Editing a minibinder against a rodent KHDC1-like protein

The target was a KHDC1-like protein from Rodentia, with the sequence: MGAWWTWPENFDAPLVFYLTEEQEKVIFGQGDAFLPCIEKHSHTLIQLEPWFTATSHTQVTVVGPPKAKQWLRNMVQYLGHQDARCQAQGLEMLQHVRSQPLTKEDLAFSFIACPDTVLLLS

The starting design was a 68-residue minibinder: SSRAEFLRMLRKEALKEYLELKKIFKSENISEEVKEELSEILKEILEKIQELFEEEEKAEEEEEEEEQ

The predicted pose of the binder on its target:
Amino acid sequence: MGAWWTWPENFDAPLVFYLTEEQEKVIFGQGDAFLPCIEKHSHTLIQLEPWFTATSHTQVTVVGPPKAKQWLRNMVQYLGHQDARCQAQGLEMLQHVRSQPLTKEDLAFSFIACPDTVLLLS
Amino acid sequence: SSRAEFLRMLRKEALKEYLELKKIFKSENISEEVKEELSEILKEILEKIQELFEEEEKAEEEEEEEEQ
């Protein structure tokens, strides 16, 4: 998804979610060191802002193509899941987006519920 | 590079401004005239964000070429 920011509609419906300090460190690293590469690889812009009601929480706002936002939401949901297999899937997604750009094939998957059939069978 | 990092900072500030004004734009408490004005401002900020993206990519390309 080359120049996604040239399409104004990709800024219209921001995805908003909240992270604890620990979750932010897991996803974005110490001092948010991985934020730029995650933005670049996920085809999004990500705003991190202190959340008013909890000083140890961060409000995350994501703009970008709908499928890119959905992919990031799924990753965060898997990382925070109670099931260890879901957590492992979320970690694989995180390591992937930290190291390489998401492809059209990555973004085309319908991951929302539990795209891994192993999770569905357990 | 320090130039690409500086441009990224400017882009993030512009995005923050865009998102704050977008919240106001979606408010039900503003007149149609104010909505029209906010719409033009949002468009200008978005154009600035787009320009900063282009400049950031150009700065990164220049840094790579200078290693030759």

All structures and binding effects described here were predicted by computation, and none was measured.

1. The first variant combined R11H and K22E in binder helix 1, and predicted affinity fell far below that of the starting design. R11 had packed against target L45, while K22 had rested on target D12 and formed a salt bridge with it. The variant could not be placed reliably on the target. A glutamate facing an aspartate may have turned attraction into repulsion, but the effects of the two edits were not separated. The starting design remained the parent sequence.

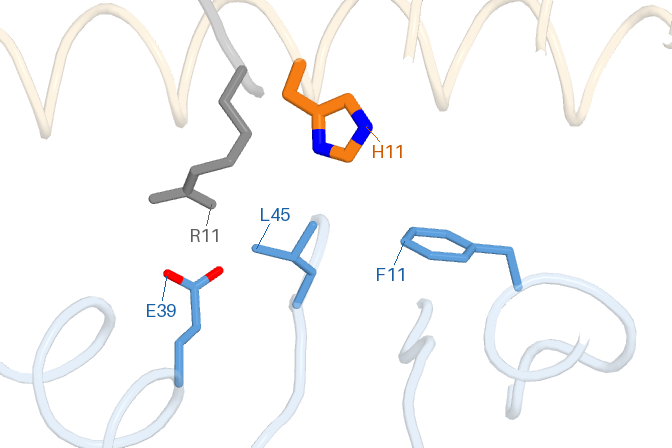
R11H overlaid on the parent's pose near target F11, E39 and L45, with the old side chain gray, the new one orange and target residues blue. Here and below, any dashes link polar atoms that lie close in one sampled model; the discussion ignores those that don't recur across predictions.

2. With I49F and Q50L in helix 2, the binder was predicted to bind much worse. F49 kept the isoleucine's contact with target F11 and also reached target L45. L50 still lay against target W5 but lacked the glutamine's hydrogen bond to its backbone. Elsewhere, binder L15 gained target V63 and binder F53 lost target W4. The added hydrophobic contact apparently did not compensate for the missing bond or the altered packing, and both edits were dropped.

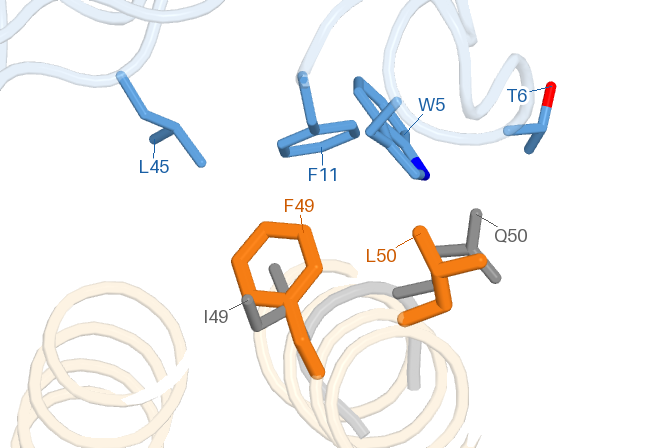
Q50L and I49F with target W5, T6, F11 and L45.

3. For Y18K, in helix 1, modelled binding deteriorated sharply relative to the parent sequence. The tyrosine had packed against target F11, whereas the lysine variant yielded no dependable binding geometry. A flexible, charged side chain was probably a poor substitute for a broad ring beside this aromatic residue. Y18 was retained.

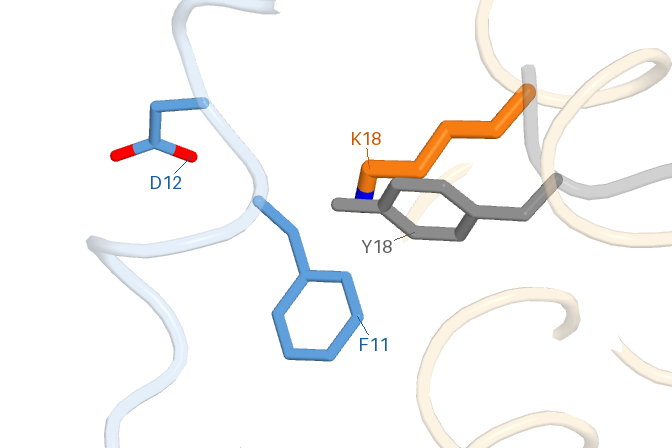
Y18K superimposed on the parent's pose beside target F11 and D12.

4. In the Q50Y variant, predicted recognition of the target was far poorer. This helix 2 glutamine had both packed against target W5 and hydrogen-bonded to its backbone, and with tyrosine no convincing complex emerged. Together with variant 2, this suggested that the site needed the size and bonding geometry of the amide more than extra hydrophobic surface. Q50 stayed.

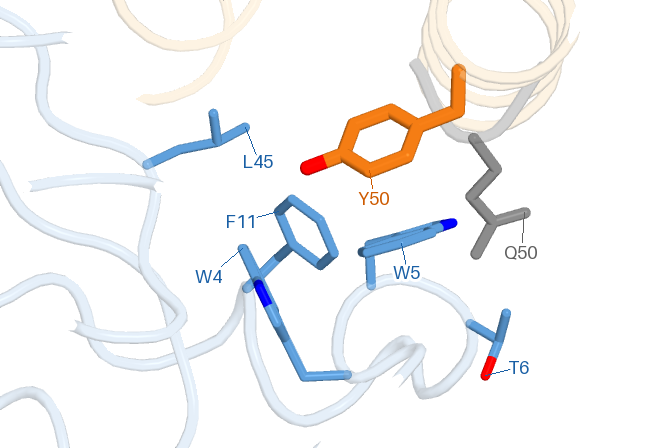
Q50Y overlaid on the parent's pose among target W4, W5, T6, F11 and L45.

5. The helix 1 edit K12H improved predicted affinity over the parent sequence. Lysine had made a salt bridge with target E39 and a hydrogen bond to the backbone of target I46. Histidine kept the backbone bond, hydrogen-bonded to target E39 and added packing against target L45. Binder L15 also gained target V63, while binder L19 and K22 stopped packing against target Q47 and D12, respectively. A compact polar ring may have suited this meeting of acidic and hydrophobic surfaces. K12H was carried forward.

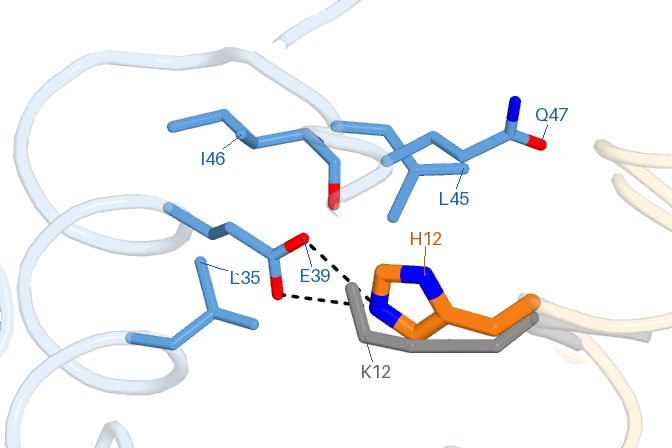
K12H with target L35, E39, L45, I46 and Q47.

6. With E54A in helix 2, the binder was expected to bind about as well as its new parent. Glutamate had leaned on target W5, which the short alanine only grazed. Binder H12 gained a hydrogen bond to target Q47, and binder K16 lost its contact with that residue. The packing at position 54 appeared dispensable, but the edit offered no advantage and was not kept.

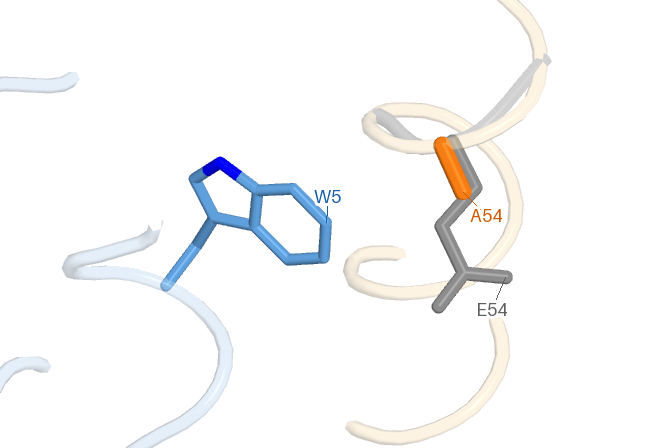
E54A beside target W5.

7. For R8I, in helix 1, computed binding persisted essentially unchanged. Arginine had packed against target P36, whereas isoleucine scarcely reached it. Binder L19 regained target Q47 as binder K16 lost it, and binder H12 no longer packed against target L45. These exchanges may have balanced out, or each may have mattered little. The parent sequence kept R8.

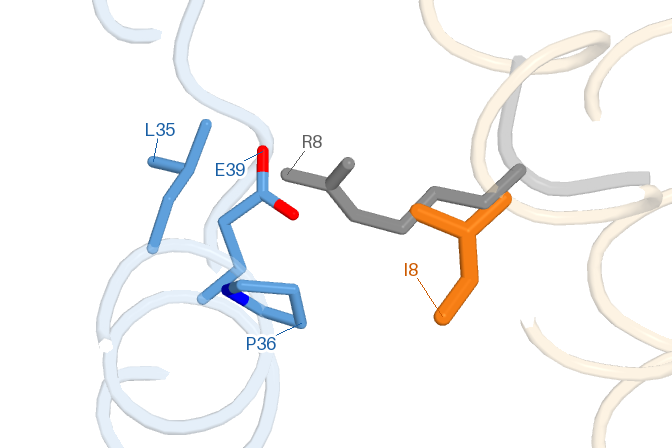
R8I near target L35, P36 and E39.

8. In the variant carrying R11I in helix 1 and L46V in helix 2, predicted recognition was better. Both positions kept their partners: I11 lay against target L45, and V46 against target P8 and F11. Around them, binder Y18 and K22 gained hydrogen bonds to the backbones of target F11 and D12, respectively, and binder L19 regained target Q47. Binder R8 lost target P36, and binder H12 lost its packing with target L45 and its bond to target I46. Smaller aliphatic side chains may have let the helices settle more favorably, although neither edit could be credited alone. Both joined K12H in the parent sequence.

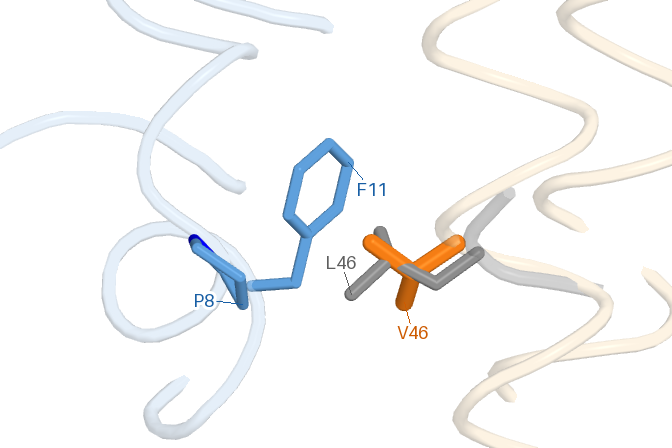
L46V with target P8 and F11.

9. The helix 1 edits R8L and L19P brought a steep decline in predicted affinity. In the parent sequence, R8 now formed a salt bridge with target E39, and L19 nestled against target P14, Q47 and T61. No reliable bound arrangement was found for the variant. Proline lacks the backbone amide hydrogen that a helix needs, so it was the likelier culprit, but it was not tested alone. Neither edit was kept.

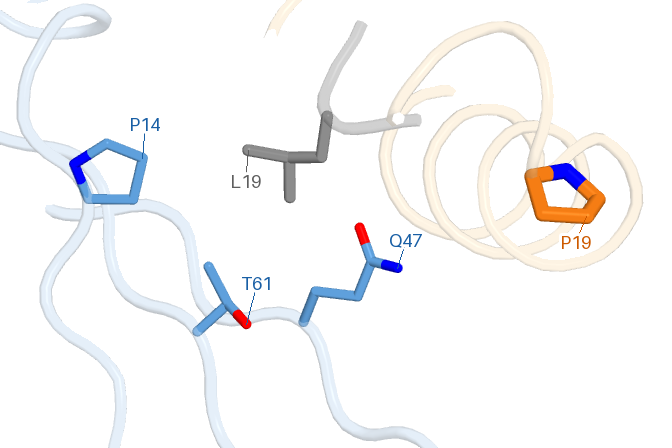
L19P superimposed on the parent's pose near target P14, Q47 and T61.

10. With L21N in helix 1, the binder was predicted to bind far worse. L21 had made no consistent contact with the target, yet the variant's placement became uncertain, so interface contacts did not explain the result. Asparagine is polar and forms helices less readily than leucine, and it may have weakened the binder's own fold. L21 was retained.

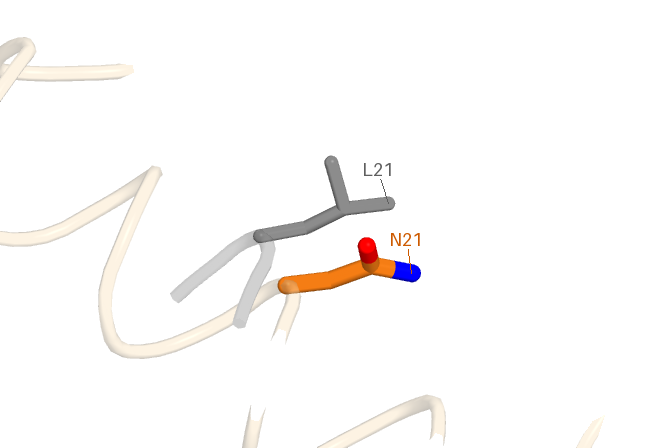
L21N, with no target residue near enough to be drawn.

11. For E60D, in helix 2, modelled binding held at about the level of the parent sequence. Aspartate preserved the glutamate's salt bridge with target K40 despite being one methylene shorter. The flexible lysine presumably accommodated the difference in reach. The edit was not adopted.

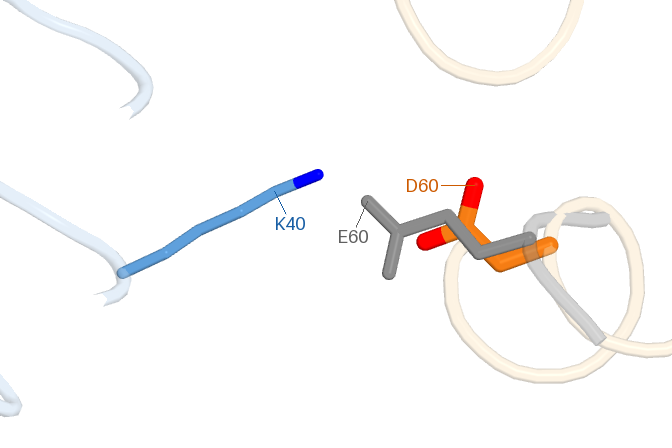
E60D beside target K40.

12. In the H12Y variant, predicted recognition was poorer. Tyrosine kept the hydrogen bond from this helix 1 position to target E39 and added packing against target L45. Farther along the helix, however, binder L19 lost target Q47, and binder K22 exchanged its packing and backbone hydrogen bond at target D12 for a salt bridge. The larger ring may have shifted the helix, gaining local contact at the expense of the fit elsewhere. H12 stayed.

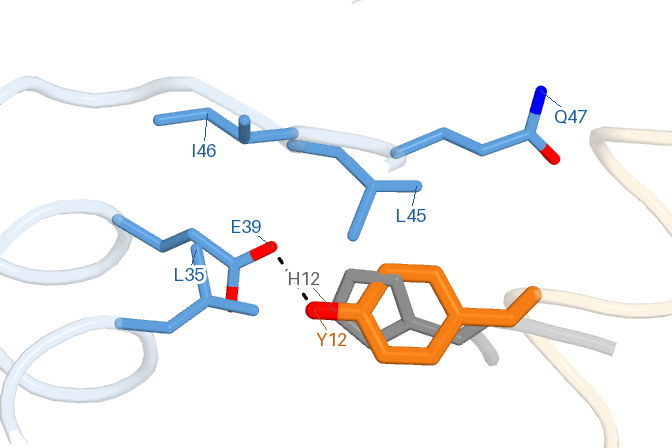
H12Y among target L35, E39, L45, I46 and Q47.

13. The helix 2 edit E54V produced no real departure from the parent's predicted affinity. Valine packed against target W5, as glutamate had. Since alanine had also been tolerated, neither charge nor side-chain length seemed important here. The parent sequence was left as it was.

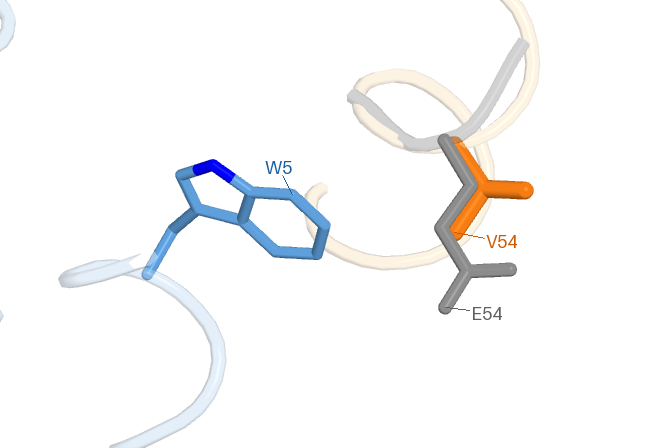
E54V next to target W5.

14. With I11W in helix 1 and F53Y in helix 2, the binder was expected to bind much less well. I11 and F53 had both contacted target L45, and F53 had also packed against target W4 and W5. The variant gave no trustworthy model of the complex. The bulky indole may have crowded this shared patch, or the new hydroxyl may have been buried without a partner. Both edits were discarded.

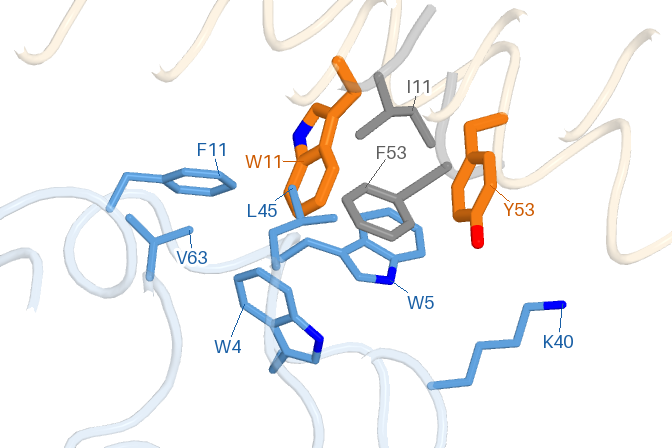
F53Y and I11W overlaid on the parent's pose with target W4, W5, F11, K40, L45 and V63.

15. For E57L, in helix 2, computed binding remained about the same. Glutamate had only brushed target W5, whereas leucine packed against it. As at position 54, the extent of contact with this tryptophan seemed to matter little, perhaps because it lay at the rim of the interface. The edit was not carried forward.

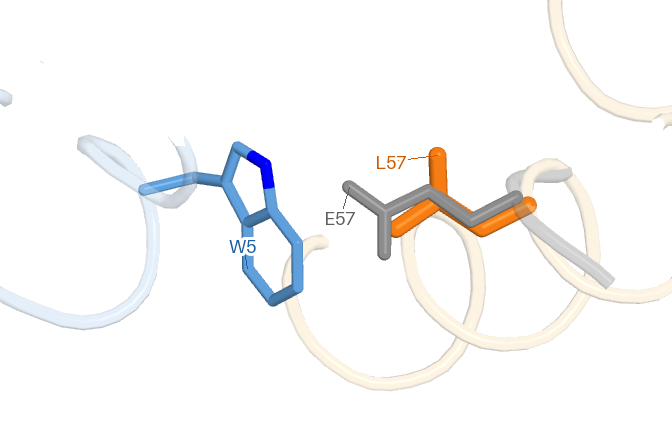
E57L beside target W5.

16. In the E60W variant, predicted recognition was intact but no better. The salt bridge from helix 2 to target K40 disappeared, and tryptophan made only glancing contact with the lysine. The ion pair therefore probably contributed little, as is common where water competes for charged groups. E60 remained in the parent sequence.

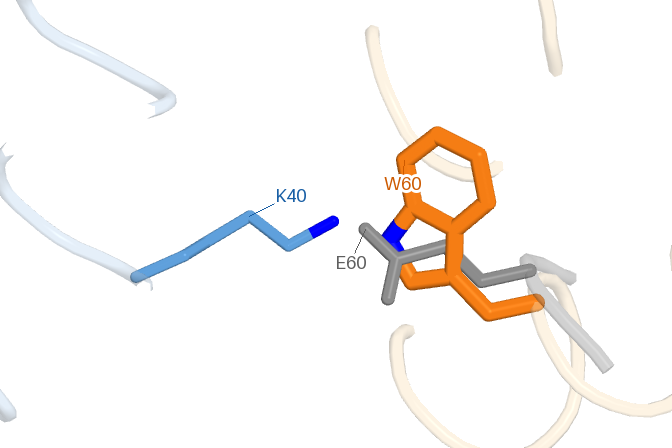
E60W near target K40.

17. Pairing L15Q in helix 1 with F53S in helix 2 caused a large decline in predicted affinity. L15 had covered target L45 and V63, and F53 had covered target W4, W5 and L45. With polar residues at both positions, the binder could not be positioned with confidence. Loss of hydrophobic packing around target L45 was the likely cause, though each edit's share was unknown. Neither was kept.

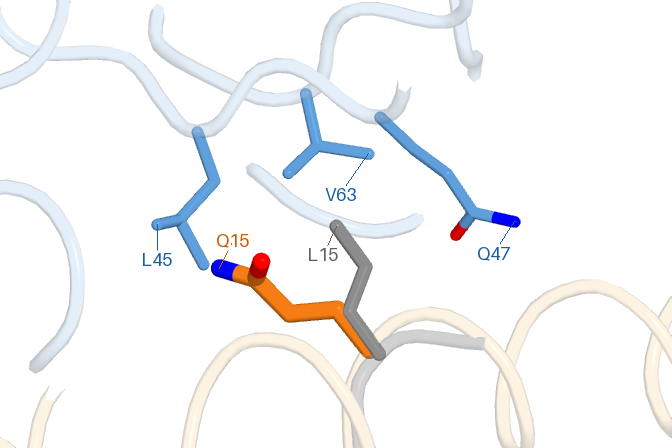
L15Q superimposed on the parent's pose near target L45, Q47 and V63.

The best design overall was variant 8, which carried R11I, K12H and L46V and was predicted to bind far better than the starting design, in a confidently modelled complex. Its sequence was: SSRAEFLRMLIHEALKEYLELKKIFKSENISEEVKEELSEILKEIVEKIQELFEEEEKAEEEEEEEEQ

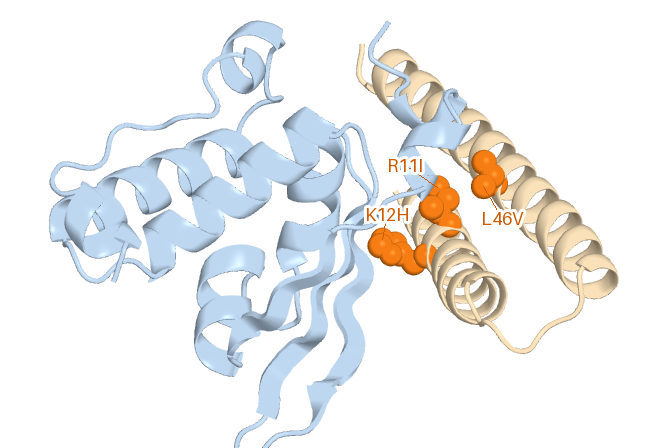
The whole final complex, with the target pale blue, the binder pale orange and the side chains that differ from the start as orange spheres.

The predictions favored a binder that covered the target's hydrophobic surface with closely fitted side chains from both helices. Binder I11, L15 and F53 gathered around target L45, with F53 extending to target W4 and W5. Aromatic Y18 and aliphatic V46 and I49 of the binder met target F11, while binder L19 lay against target P14, Q47 and T61. Of these positions, only 18 was edited alone, so the evidence for the others came from paired edits.

The favored polar contacts were hydrogen bonds from well-sized residues. At binder position 12, facing target E39, histidine was preferred to lysine and tyrosine. At position 50, glutamine bonded to the backbone of target W5 and T6, and binder Y18 and K22 likewise bonded to the backbone of target F11 and D12. Binder positions 8, 54, 57 and 60 tolerated the single edits tried, without predicted gain.

The predictions argued against lysine at binder position 18, tyrosine at 12 or 50, and asparagine in place of L21, even though that leucine had no steady target contact. Less directly, they discouraged proline within helix 1, an acidic residue opposite target D12, and bulkier or more polar side chains in the hydrophobic center of the interface.